# Swapping side chains on a minibinder for anthranilate synthase component II

A tryptophan near the end of the target chain, set in a helix, offered both a broad ring to lean against and a backbone to hydrogen-bond with. It marked one side of the site on anthranilate synthase component II where a 72-residue minibinder was modelled. Every structure and outcome here came from computation, without experimental confirmation.

Target sequence: MQAIGEAFGAKLLNLTQVHHGVCSDIRILMRDEPLFADLYPAFRAGRYHSWVVSRQDFPDCLEVTAEDYEEGQVMALRHRQYDVRGVQFHPESILTPSGKTIIANWLK

Starting binder: GNGPLFAEFYAEDEEEEEEENSFYLTLFFKDPEVAEKAEEIFEELKKNGVKAKNLQMELLRKVIEFEAKKHQ

Computed backbone of the complex, before any changes:
Amino acid sequence: MQAIGEAFGAKLLNLTQVHHGVCSDIRILMRDEPLFADLYPAFRAGRYHSWVVSRQDFPDCLEVTAEDYEEGQVMALRHRQYDVRGVQFHPESILTPSGKTIIANWLK
Amino acid sequence: GNGPLFAEFYAEDEEEEEEENSFYLTLFFKDPEVAEKAEEIFEELKKNGVKAKNLQMELLRKVIEFEAKKHQ
Repeated sequence: MQAIGEAFGAKLLNLTQVHHGVCSDIRILMRDEPLFADLYPAFRAGRYHSWVVSRQDFPDCLEVTAEDYEEGQVMALRHRQYDVRGVQFHPESILTPSGKTIIANWLK
Repeated sequence: GNGPLFAEFYAEDEEEEEEENSFYLTLFFKDPEVAEKAEEIFEELKKNGVKAKNLQMELLRKVIEFEAKKHQ
């Protein structure tokens, strides 16, 4: 398995400390989404990617659960039937203060 | 809880000037077997030359297909 978190975190931290990272306001679209318990209606998250999941090819079995306020880009999604979630921000980043809450919500 | 219930995925297409051809996606699972499969799929897609802009959606589709098959 690519150790994405560790290697990715170290590489990204260096880039964000040297090359400014973007912190965005994230709007929660699904009030009942357990991943975001106690965070409704919004939280801040760090973004350091140039590509997000496109709404044009968005699979019917998924639904968007969060988006950024500025552009409405997909920031979180879930499967309509199964317990699978995806987020397009780094929960353990220093730019995502609520990240530990999000992880704890998932782990209960 | 048992073992990791999420996996973080990062990829970038190399460009000389900028890192705007990159993505970051964290997937959360209730089943560690799905998490392990997700890593295998990610590595396979990268080996097949799937570009970063298509990689995260293809990963999502295949992970979801695997999860769905487990429930049949």

That tryptophan, Trp106, met binder residues Leu5, Phe28, Phe29 and Lys30. The binder's second strand paired with the target backbone at Ser50, Trp51, Arg85 and Val87, while its second helix stretched from target Trp51 to Tyr82. Each variant was compared with the parent sequence, the best design up to that point.

## Phe23Met

This variant was a better predicted binder and became the parent sequence. Phe23, in the binder's second strand, had rested on target Trp51, whereas methionine only grazed Ser50, and the binder shifted. A flexible side chain may have let the strand settle more comfortably, though the contacts gave no clear explanation.

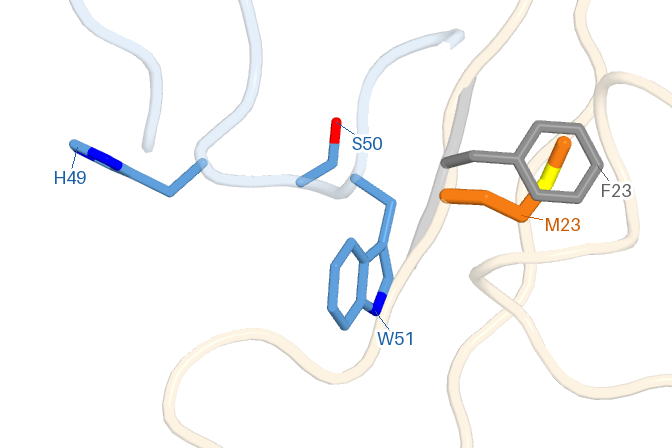
Phe23Met, with the old side chain gray, the new one orange, and target His49, Ser50 and Trp51 blue. These views use one predicted model apiece and draw its polar contacts as dashes; the text follows the consensus of the predictions, so the two can differ.

## Glu67Val + His71Asn

The pair outperformed the parent sequence in silico and was carried forward. Both positions, late in the binder's second helix, lay against target Tyr82 before and after. Valine may have suited that aromatic surface better than charged glutamate, but neither swap was tested alone.

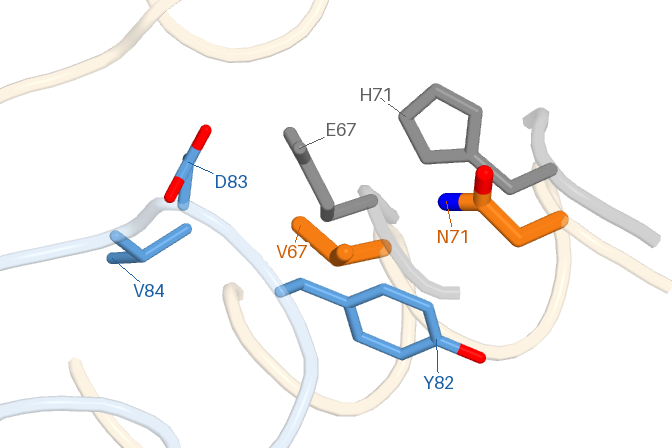
Glu67Val + His71Asn beside target Tyr82, Asp83 and Val84.

## Leu25Met + Leu60Phe

The predicted effect was positive, and both swaps joined the parent sequence. In the binder's second helix, Leu60 had touched only target Leu77. Phenylalanine also reached Leu62, Arg78, Val84, Arg85 and Gly86, suggesting that its broad ring covered these strands more fully. On the binder's second strand, Met25 settled against target Gly86, where leucine had merely brushed Val87 and Gln88. Either swap could have supplied the gain.

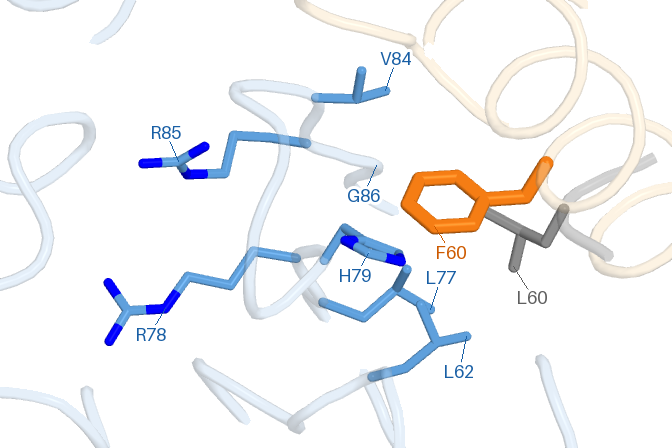
Leu60Phe among target Leu62, Leu77, Arg78, Val84, Arg85 and Gly86.

## Glu20Trp + Phe42Met

This variant was predicted to bind far worse and was dropped. Binder loop residue Glu20 had hydrogen-bonded through its backbone to target Ser50. With tryptophan, that bond disappeared and the binder moved. Position 42, in the binder's first helix, had no stable target contact either way, although an effect on the fold remained possible.

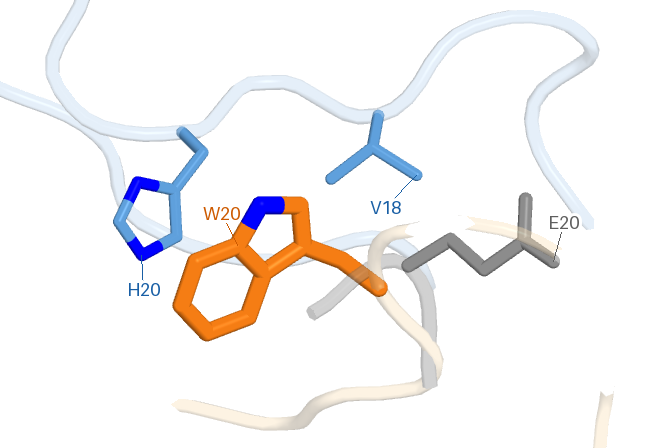
Glu20Trp with target Val18 and His20, the old binder laid onto the new pose.

## Leu5Ala + Gln56Pro

These swaps made a poorer predicted binder and were not kept. In the binder's opening loop, alanine preserved the backbone hydrogen bond to target Trp106 but lost leucine's contact with Leu107. Binder Gln56 had hydrogen-bonded to target Gln88 and the Trp51 backbone. Proline made neither bond and may also have strained the second helix.

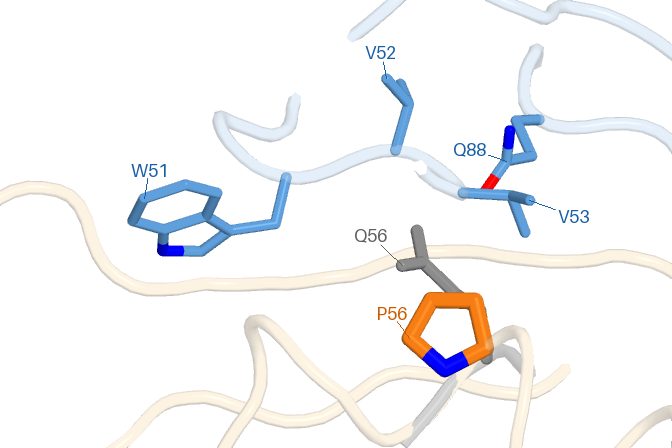
Gln56Pro near target Trp51, Val52, Val53 and Gln88.

## Leu5Ala

Alone, this swap had a strongly negative predicted effect and was discarded. The bond to target Trp106 survived, but the contact with Leu107 vanished and the binder shifted. Alanine's methyl group was probably too short to replace the hydrophobic contact between two leucines.

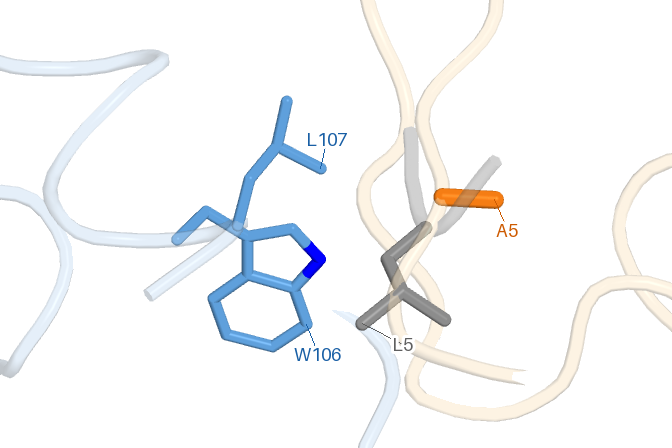
Leu5Ala with target Trp106 and Leu107, the old binder laid onto the new pose.

## Leu5Ala + Lys37Glu

The variant underperformed badly in silico, so the parent sequence stayed. Binder Ala5 again fell short of target Leu107, and although neighboring binder Pro4 moved against Trp106 and Leu107, this evidently did not compensate. Position 37, in the binder's first helix, made no lasting target contact with either charge.

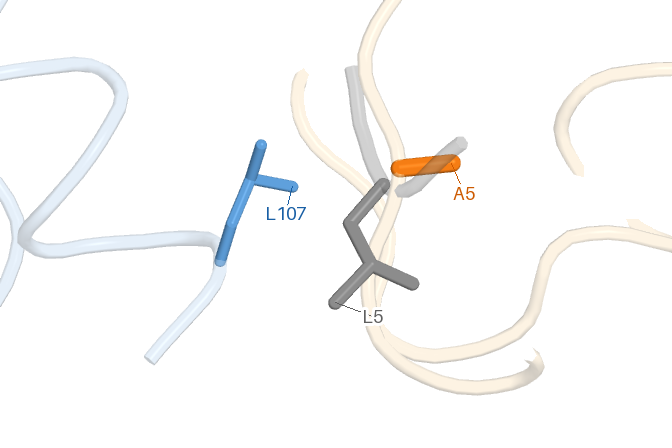
Leu5Ala with target Leu107, the old binder laid onto the new pose.

## Leu5Ala + Lys46Arg

This was a much poorer predicted binder and was set aside. Besides the missing contact with target Leu107, the binder's first helix lost its touch on target Met1 when Lys46 became arginine. Leu5Ala alone had already been very costly, so arginine's share was unclear.

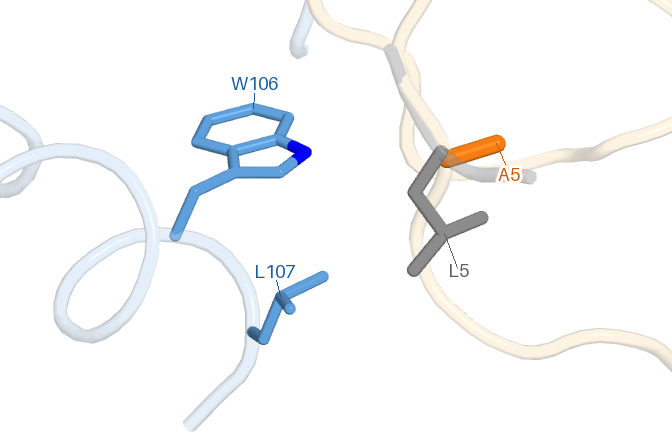
Leu5Ala beside target Trp106 and Leu107.

## Glu20Ile

The swap was predicted to bind far worse and was rejected. Like tryptophan, isoleucine lost the backbone hydrogen bond to target Ser50, and binder Ser22 also lost its backbone pairing with target Trp51. A bulky hydrophobic residue may have reshaped the loop leading into the binder's second strand.

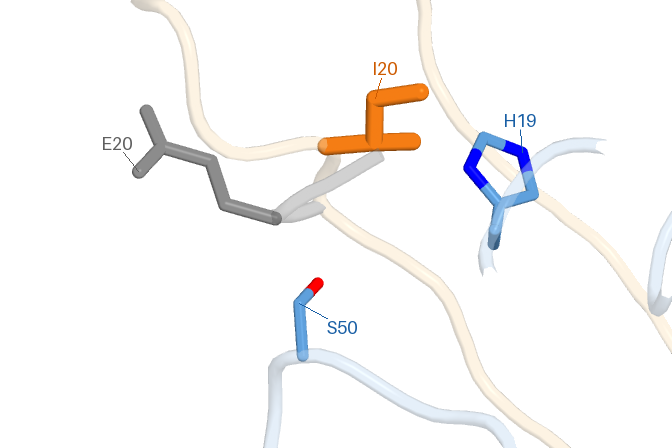
Glu20Ile near target His19 and Ser50.

## Leu5Ala + Phe60Leu

The predicted effect was negative, and neither swap was retained. Binder position 5 let go of target Leu107, while position 60 retreated from its broad patch to target Leu77 alone. The binder moved, and the penalty was smaller than for Leu5Ala by itself, a difference the contacts did not clearly explain.

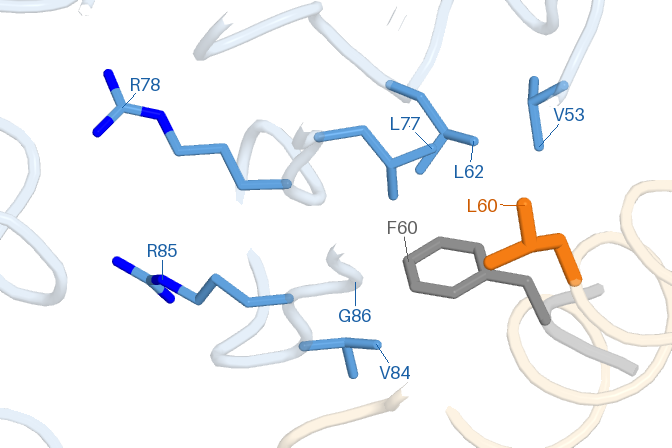
Phe60Leu with target Leu62, Leu77, Arg78, Val84, Arg85 and Gly86.

## Leu5Ala + Phe66Tyr

This pair underperformed by a wide margin in silico and was dropped. Neither ring at position 66, in the binder's second helix, engaged the target consistently. The lost contact between binder position 5 and target Leu107 was the likelier cause.

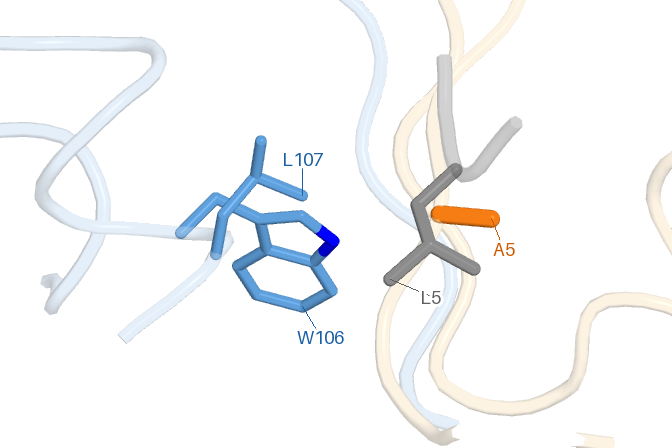
Leu5Ala next to target Trp106 and Leu107.

## Pro4Val + Ala7Ser

The result was a far poorer predicted binder, leaving the parent sequence in place. Neither Pro4 in the binder's opening loop nor Ala7 in its first strand had held a stable target contact. The variant could not be placed reliably on the target, so there were no new contacts to interpret.

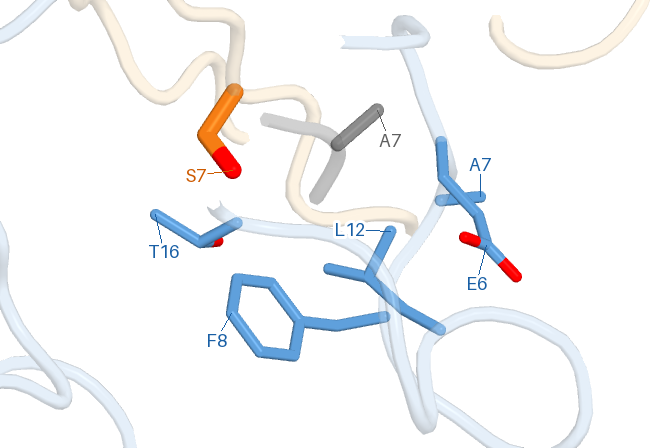
Ala7Ser with target Glu6, Ala7, Phe8, Leu12 and Thr16, the variant laid onto the earlier design's pose.

## Lys37Glu + Glu39Lys

The predicted effect was roughly neutral, and the parent sequence was retained. These opposite charge reversals sat in the binder's first helix, without persistent target contacts before or after. They also preserved the net charge, which may have helped make them tolerable.

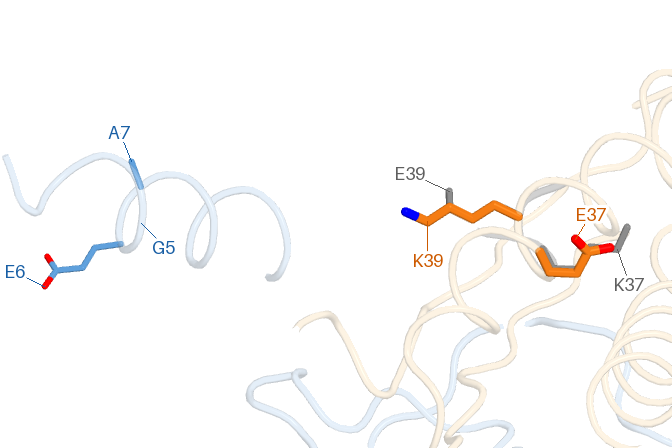
Lys37Glu + Glu39Lys with target Gly5, Glu6 and Ala7.

## Glu19Arg + Phe28Val

This variant was predicted to bind much worse and was discarded. On the binder's second strand, Val28 kept phenylalanine's backbone pairing with target Arg85 and its contacts with Leu35 and Trp106, but no longer reached Val87. Binder loop residue 19, previously unengaged, just skimmed target His49 as arginine, and the binder shifted. Valine may have underfilled a hydrophobic pocket, though the swaps were not separated.

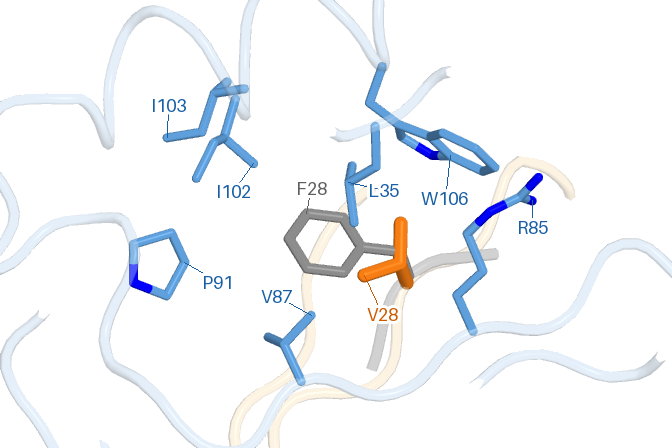
Phe28Val among target Leu35, Arg85, Val87 and Trp106.

## Leu5Pro + Phe60Leu

The combination underperformed in silico and was not adopted. Unlike alanine, proline maintained contact with target Leu107, and it leaned on Trp106 while keeping the backbone bond. Binder Leu60 again reached only target Leu77. That shrunken footprint was a plausible cause, although proline may have carried its own cost.

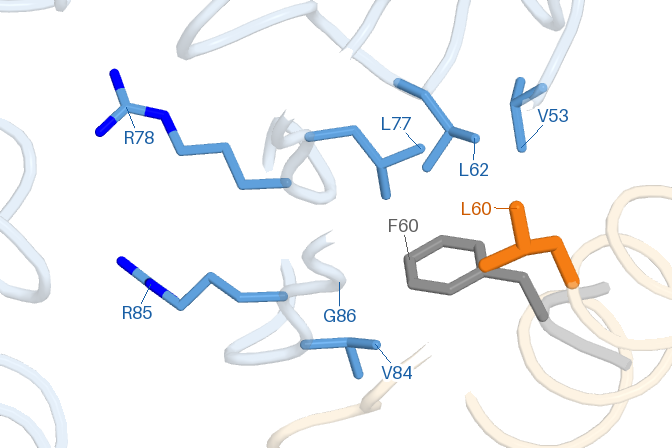
Phe60Leu beside target Leu62, Leu77, Arg78, Val84, Arg85 and Gly86.

## Ala7Ser

The predicted effect was strongly negative, and the swap was rejected. Neither residue at this position in the binder's first strand held onto the target, and the only contact lost was between binder Phe60 and target Gly86. That hardly explained so large a drop. Serine's hydroxyl might have disturbed the binder's own packing.

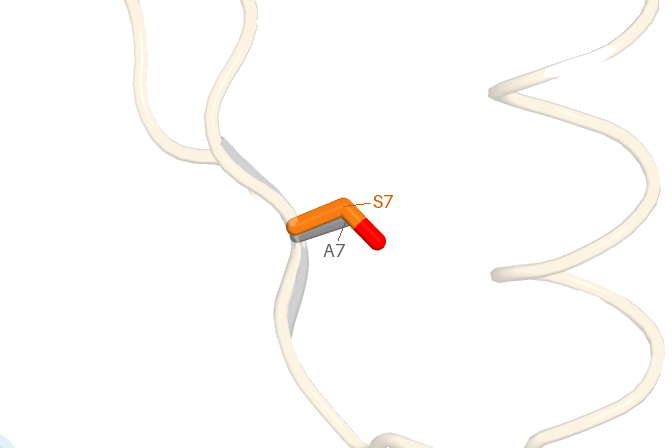
Ala7Ser, with the old binder laid onto the new pose and no target residue close enough to draw.

## Phe23Met + Leu25Met + Leu60Phe + Glu67Val + His71Asn

The best design combined the five swaps from the first three variants. It was a far better predicted binder than the start, with a confidently modelled interface.

Final binder: GNGPLFAEFYAEDEEEEEEENSMYMTLFFKDPEVAEKAEEIFEELKKNGVKAKNLQMELFRKVIEFVAKKNQ

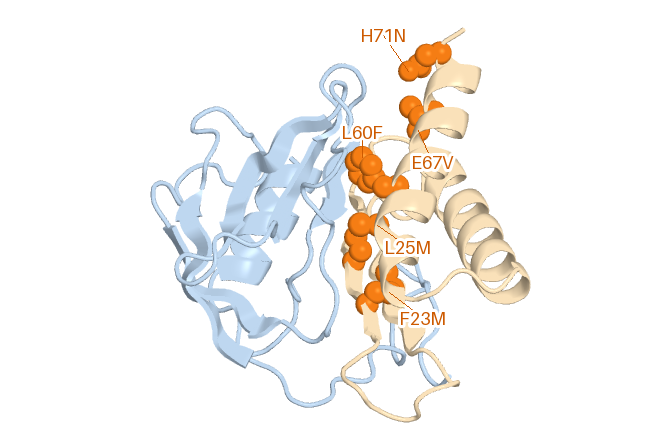
The whole final complex, with the target pale blue, the binder pale orange, and side chains that differ from the start as orange spheres.

## What this target wanted from a binder

The predictions favored a binder strand paired to the target backbone through Ser22, Thr26 and Phe28, flanked by hydrophobic side chains with enough reach. Binder Leu5 against target Leu107 had the most direct support. Phenylalanines at binder position 28, near target Val87 and Trp106, and position 60, across target Leu62, Leu77 and Val84, were also favored, though only paired swaps tested them.

The preferred binder had methionine at position 23. With individual contributions unresolved, it also carried Met25 by target Gly86, uncharged Val67 and Asn71 by target Tyr82, and a hydrogen-bonding Gln56 by target Trp51 and Gln88.

The predictions argued against trimming binder Leu5 to alanine, replacing Glu20 with a bulky hydrophobic residue, or putting serine in place of Ala7, a position that mattered even without a stable contact with the target.